# Nanobody swaps against inositol-phosphate phosphatase

A leucine on a helix of the target, inositol-phosphate phosphatase, sat at the centre of this site, surrounded by side chains from a nanobody's CDR2 and CDR3 loops. All structures and binding outcomes here were computed, and none was measured.

Target sequence: MLRVAMSHPDYTTPEQKRALLGLAEPGVEARPCGSAGLEYLAVARGDLDAVAFSWELAWDHAAGLLLVTEAGGAHLTVAGEPFRITGPNVLPFTAARDEATARRIRELLT

Starting nanobody: QVQLQESGGGLVQPGGSLRLSCAASGFTFSNYGMGWFRQAPGKEREFVAASVSLLDLTNYADSVKGRFTISTDNAKNTVYLQMNSLNSGDTAVYYCAAGAMKRIYRGTPSGDNYWGQGTQVTVSS

Computed backbone of the complex, before any changes:
């Protein structure tokens, strides 16, 4: 069971919502993101397996991505590239507790 | 065990309204799409509306857009179909469905969906 926090539906377009449909399958427990910073901390601590986000604002992601990578995690866009703080990225992207999990979430999102 | 039970069908005059309900048990809505399909005599089962509450997405068949509204009450595990401006073409047995979110959202009738027993809606001319 992979626990994933995803972009909150109150703040996403219909296209962004459709891009996240792949998380809605057996073996994944997805929920709306509360606070991006806290979700990244949860991934770094092992309390959450991954995040899947549809936006690029550097303040929301820079510190959190560092925490995740320093804890042994990885991040990937759906294009299969690392997320770039300066953009542009093919969205959504995932940041996960390890590289295998990141690849798995990317597969679900494509 | 997953169970879906529809209610709210009946006989209505053209231009009238009905609200269908589908009570779900044996699962939580967070990992399923919920939908409504209908089947008129001699026709194949067709998509009416879908809700993916986890993502706040809805979808409708073109023939019902603007007249029908799907909604959910997650606390009651219940999905609704509000049907307005009914016409004789809406006469059918209406089925509640639950299944994979992509499949339900796209309106695919599948044996892999969970299905209710159906409720009859008749629009008399």
């Amino acid at each position: 069971m992979l626990r994933v926090a995803m972009s909150h539906p109150d703040y996403t377009t219909p296209e962004q919502k459709r891009a996240l449909l792949g998380l809605a399958e057996p073996g994944v427990e997805a929920r709306p993101c509360g606070s991006a910073g806290l979700e990244y901390l949860a991934v770094a601590r092992g309390d959450l397996d991954a995040v899947a986000f549809s936006w690029e604002l550097a303040w929301d992601h820079a510190a959190g991505l560092l925490l995740v990578t320093e804890a042994g995690g990885a991040h990937l866009t759906v294009a299969g590239e690392p997320f770039r703080i300066t953009g542009p990225n093919v969205l959504p992207f995932t940041a996960a507790r390890d590289e295998a999990t990141a690849r798995r979430i990317r597969e679900l999102l494509t | 065990q997953v169970q879906l039970q529809e209610s709210g069908g009946g006989l209505v005059q053209p231009g009238g309204s009905l609200r269908l309900s589908c009570a779900a048990s044996g699962f939580t809505f967070s990992n399923y799409g919920m939908g409504w399909f209908r089947q008129a005599p001699g026709k194949e089962r067709e998509f009416v509306a879908a809700s993916v509450s986890l993502l706040d997405l809805t979808n409708y068949a073109d023939s019902v857009k603007g007249r029908f509204t799907i909604s959910t009450d997650n606390a009651k595990n219940t999905v609704y179909l509000q049907m307005n401006s009914l016409n004789s073409g809406d006469t059918a047995v209406y089925y509640c469905a639950a299944g994979a979110m992509k499949r339900i959202y796209r309106g695919t009738p599948s044996g892999d969906n969970y299905w209710g027993q159906g409720t009859q809606v008749t629009v008399s001319s």

That leucine, target L21, was contacted by binder V52, L55, L57, K102 and Y105. Nearby, binder L54 lay against target M6 and A30, and binder M101 against target A24. Each step applied swaps to the reference, the best design so far, beginning with the starting nanobody.

## 1. L54W/K102M

L54W/K102M was predicted to render the binder less potent than the reference at binding the target. L54 had rested on target M6 and A30, and K102 on target L21. The variant could not be placed reliably, so its contacts were unknown. Tryptophan may have been too bulky, but the swaps were not separated, and both were dropped.

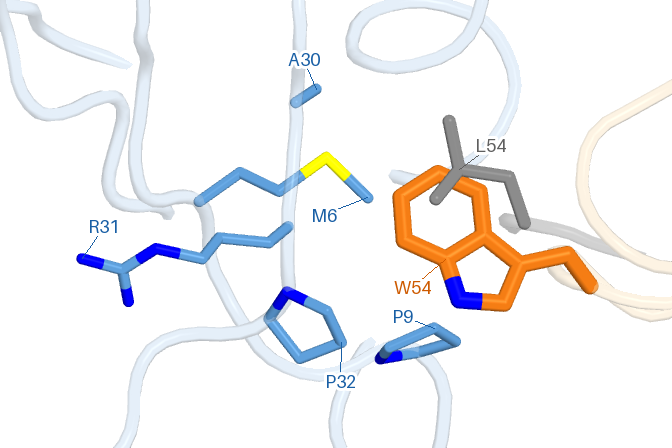
L54W near target M6, P9, A30, R31 and P32, with the old side chain gray, the new one orange and target residues blue. Throughout, dashed lines are the polar contacts of just the one model drawn; the text counts only contacts that most of the models share.

## 2. M101F/Y105F

The computed outcome of M101F/Y105F was a loss of binding, and the reference stood. In CDR3, M101 had met target A24, while Y105 had covered target R18 and L21. One swap added a rigid ring and the other removed a hydroxyl; without a dependable pose, neither could be singled out.

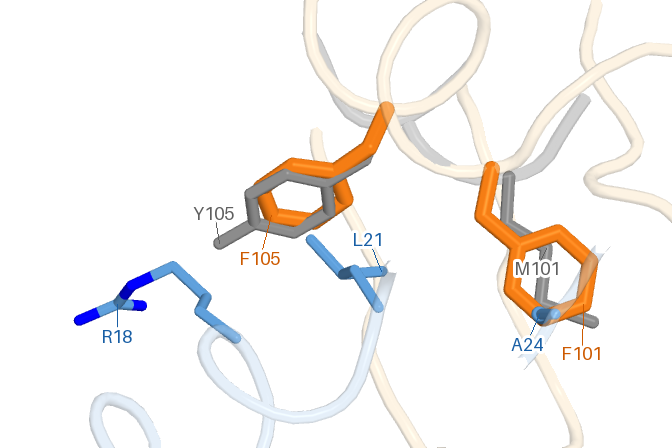
Y105F and M101F with target R18, L21 and A24.

## 3. N31Y/Y105T

With N31Y/Y105T, binding dropped, per the model, and the pair was discarded. N31, in CDR1, had made no lasting contact, whereas the Y105 ring had lain on target R18 and L21. Threonine would offer that helix much less surface, although the new complex was too uncertain to confirm this.

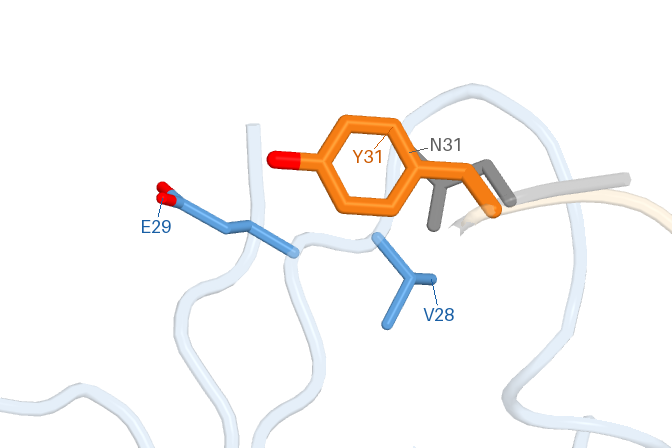
N31Y beside target V28 and E29.

## 4. L54A/D56N

L54A/D56N left the binder less potent in the prediction and was not kept. Alanine removed most of the side chain that had reached target M6 and A30. D56 had touched target P9 and K17, close to the like-charged target D10. Any benefit from neutralizing it was apparently insufficient, and no reliable pose emerged.

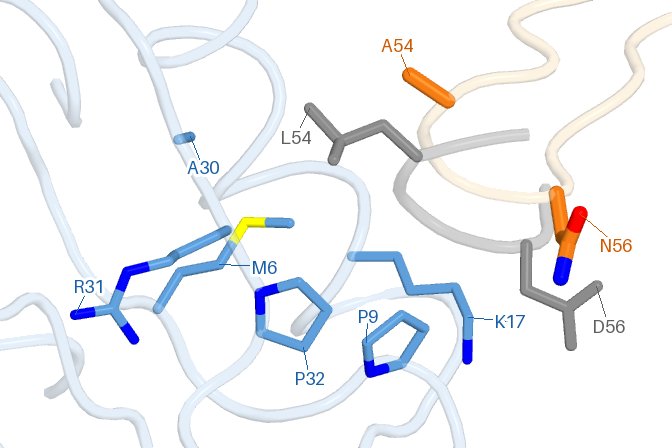
L54A and D56N with target M6, P9, K17, A30, R31 and P32.

## 5. M101I/Y105W

The modelled result of M101I/Y105W was weaker binding, so the reference stayed. A branched side chain replaced the methionine on target A24, and a larger ring replaced the tyrosine on target R18 and L21. Keeping both positions hydrophobic was evidently not enough, but the uncertain pose gave no structural explanation.

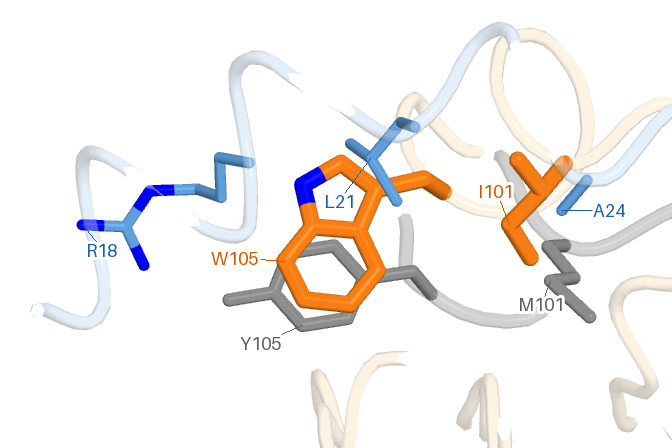
Y105W and M101I with target R18, L21 and A24.

## 6. N31L/D56W

N31L/D56W was tried, and predicted binding fell. N31 had lacked a steady partner, and D56 had sat against target P9 and K17. Tryptophan removed the charge near target D10 but may have crowded that spot. The variant had no trustworthy placement and was set aside.

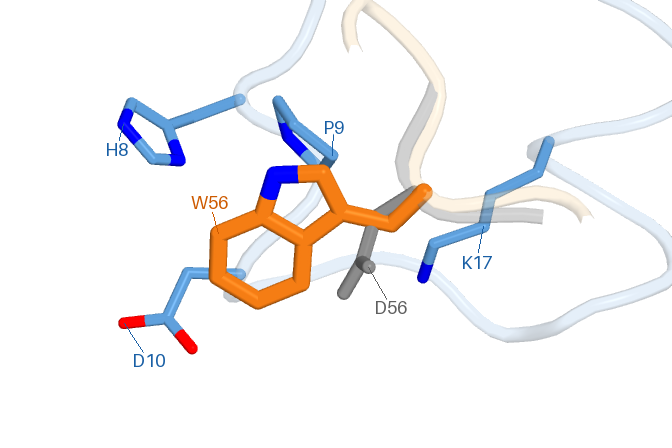
D56W among target H8, P9, D10 and K17.

## 7. A100R/M101A

A100R/M101A was predicted to make the binder far more potent, and it became the reference. Where A100 had made no stable contact, R100 leaned on target E25. A101 still touched target A24, as methionine had, and added a backbone-to-backbone hydrogen bond with it.

Elsewhere, binder N31 gained a backbone-to-backbone hydrogen bond with target E25, binder Y32 met target P26, and binder L54 reached target A24. The smaller residue at 101 may have let this target loop approach more closely, though arginine could also have contributed.

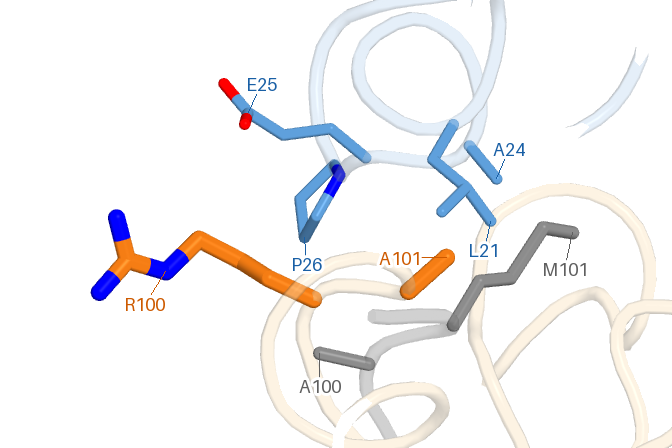
M101A and A100R with target L21, A24, E25 and P26.

## 8. S30Y/R106Y

The predicted outcome of S30Y/R106Y was a gain in binding, and both swaps were carried forward. S30 had grazed target A24, and Y30 only brushed target A30 and P32. Y106 settled on target L21, where R106 had found no steady partner, and binder N31 gained a hydrogen bond to the backbone of target A30. An aromatic ring covering more of the leucine was a plausible cause, though it was not tested alone.

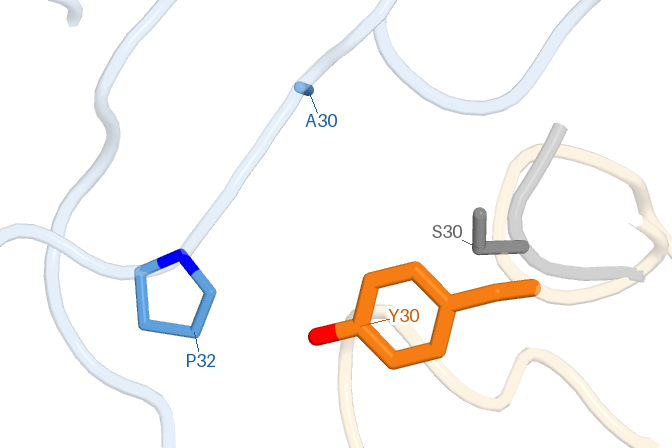
S30Y with target A30 and P32.

## 9. Y30I/L54N

With Y30I/L54N, modelled binding dropped sharply, and the reference held. L54 had nestled among target M6, L23, A24, A30 and R31; N54 merely skimmed target A24, A30, R31 and P32. I30 lost the tyrosine's light contacts.

The pose shifted, costing binder N31 its hydrogen bonds and binder L55 its contact with target L20. New contacts from binder L57 to target P9 and binder K102 to target R18 did not compensate. A polar amide probably suited the largely hydrophobic patch poorly.

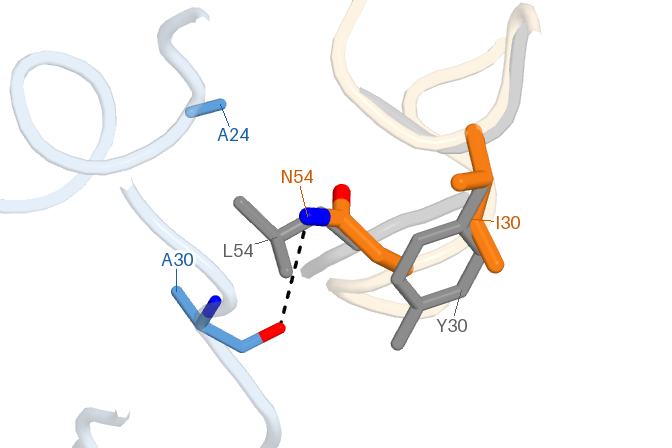
L54N and Y30I with target A24 and A30, the old binder overlaid on the new pose.

## 10. D56T/Y105R

D56T/Y105R rendered the binder far less potent by prediction and was rejected. D56 had rested on target P9, while T56 only grazed target P9 and K17. R105 gave up the tyrosine's hold on target R18 and L21, and binder Y106 also left that leucine. Repulsion from the positive target R18 may have contributed.

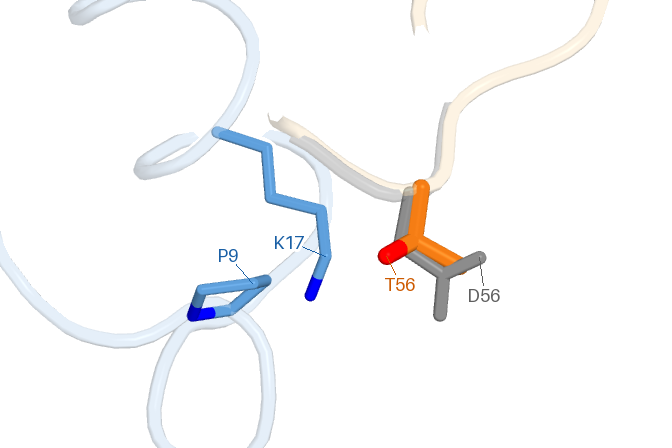
D56T with target P9 and K17.

## 11. Y30N/Y106R

The computed result of Y30N/Y106R was a loss of binding, so both tyrosines stayed. N30 traded faint contacts with target A30 and P32 for one with target A24. The restored R106 did not engage target L21, and binder N31 lost its hydrogen bond to target A30. This undid the contacts gained in step 8, again without separating the positions.

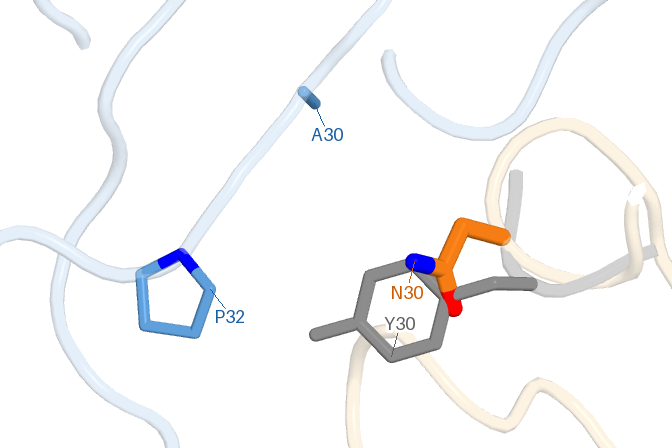
Y30N with target A30 and P32.

## 12. F29I/N113D

F29I/N113D was tried; binding rose, per the model, and this design became the reference. Neither position, in CDR1 and CDR3 respectively, touched the target steadily before or after, and binder K102 lost a contact with target G22. The contacts did not explain the gain.

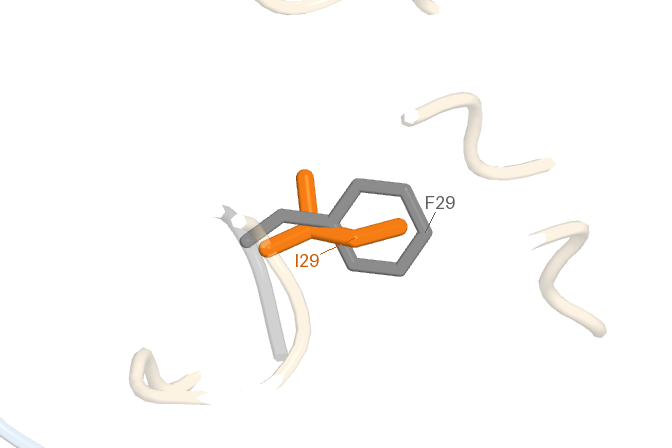
F29I, with no target residue near enough to draw.

## 13. L57W/Y105E

L57W/Y105E was predicted to leave the binder far less potent and was dropped. W57 kept the leucine's contacts with target K17 and L21 but lost target R18. E105 scarcely reached that arginine despite its opposite charge, and both it and binder Y106 were off target L21.

Binder A101 picked up target L21, and binder K102 reached target G22 and the backbone of T110. These additions apparently could not replace the lost packing.

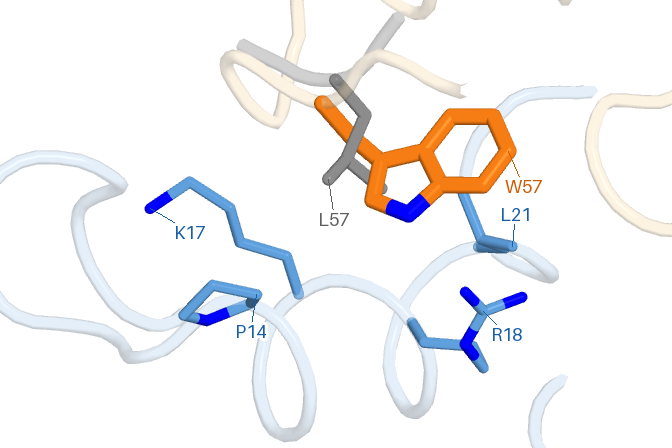
L57W with target P14, K17, R18 and L21.

## 14. Y32K/Y105R

The modelled outcome of Y32K/Y105R was a large loss of binding, leaving the reference unchanged. K32 retained the tyrosine's contact with target P26 and added target E25, while binder K102 again met target G22 and T110. R105 stayed on target L21 this time, but put a positive charge beside target R18, where the ring had lain. Steep predicted losses in both steps containing Y105R cast suspicion on that swap.

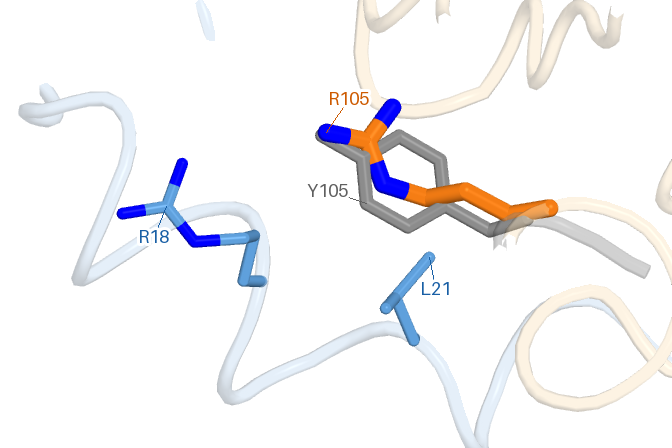
Y105R with target R18 and L21.

## 15. Y105D/Y106Q

With Y105D/Y106Q, predicted binding declined, and neither swap was kept. D105 remained on target L21 and formed a salt bridge with target R18, but Q106 lost its predecessor's contact with the leucine. Binder K102 again gained target G22 and T110. The charge pair seemed not to make up for removing both rings.

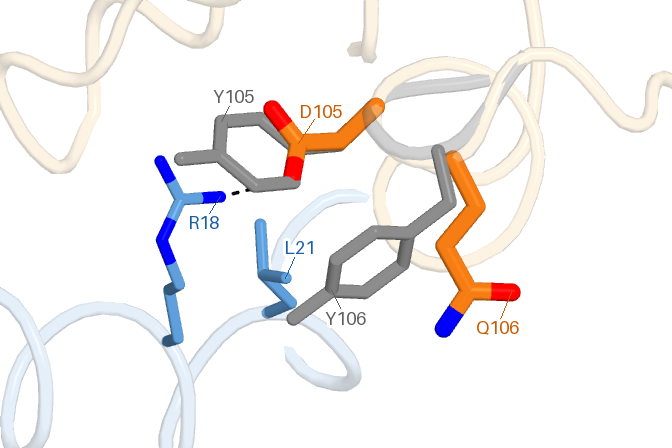
Y105D and Y106Q with target R18 and L21.

## 16. G99I/Y105G

G99I/Y105G made the binder far less potent in the model and was discarded. G99 had lightly touched target A24, E25 and P26, and Y105 had covered target R18 and L21; neither replacement held a contact. Binder A101 no longer packed against target A24, nor binder Y106 against target L21, although binder R100 gained a salt bridge with target E25 and binder K102 met target G22. Added bulk by the target loop and a missing ring on the helix could each have hurt.

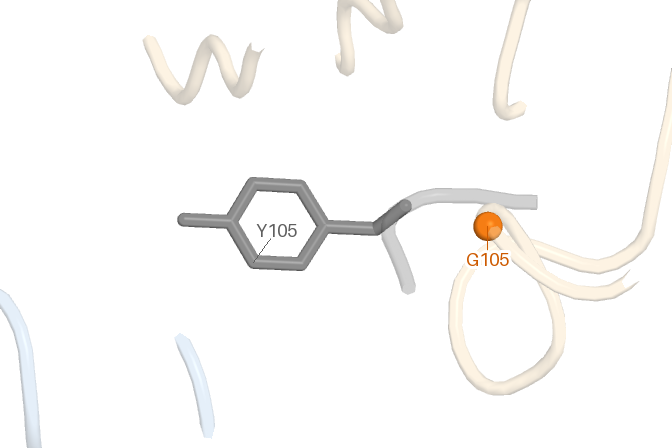
Y105G, with the old binder overlaid on the new pose and no target residue close enough to show.

## The resulting design

The best design came from step 12 and carried F29I/S30Y/A100R/M101A/R106Y/N113D. It was predicted to bind far better than the starting nanobody, with a confidently modelled interface.

Final sequence: QVQLQESGGGLVQPGGSLRLSCAASGFTIYNYGMGWFRQAPGKEREFVAASVSLLDLTNYADSVKGRFTISTDNAKNTVYLQMNSLNSGDTAVYYCAAGRAKRIYYGTPSGDDYWGQGTQVTVSS

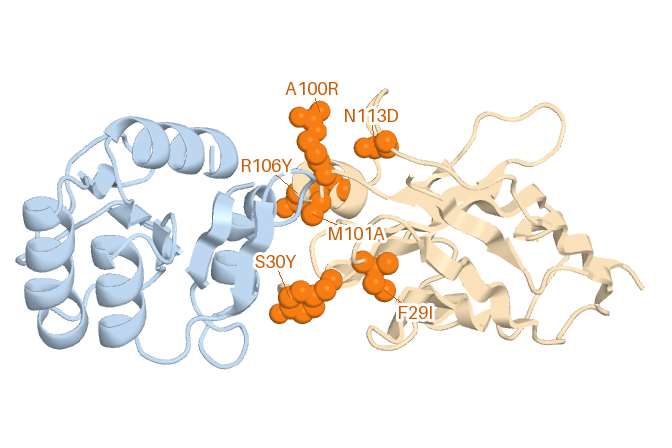
The whole final complex, with the target pale blue, the binder pale orange and side chains that differ from the start as orange spheres.

## What the predictions favored

The predictions favored hydrophobic cover around target L21, supplied by binder V52, L55, L57, K102 and tyrosines at 105 and 106. They also favored leucine at binder 54, against target M6, L23 and A30. Along the target loop from A24 to P26, the preferred arrangement was a long R100 beside a small A101, with backbone hydrogen bonds from binder A101 and N31, and binder Y32 on the proline.

Because swaps came in pairs, single-position preferences remained inferences. Still, every design that replaced binder L54, D56 or Y105 was predicted to bind more weakly. The predictions argued against shrinking, enlarging or adding polarity at binder 54, placing a positive residue at binder 105 beside target R18, and trading the tyrosines on target L21 for charged or polar side chains, even when a salt bridge resulted.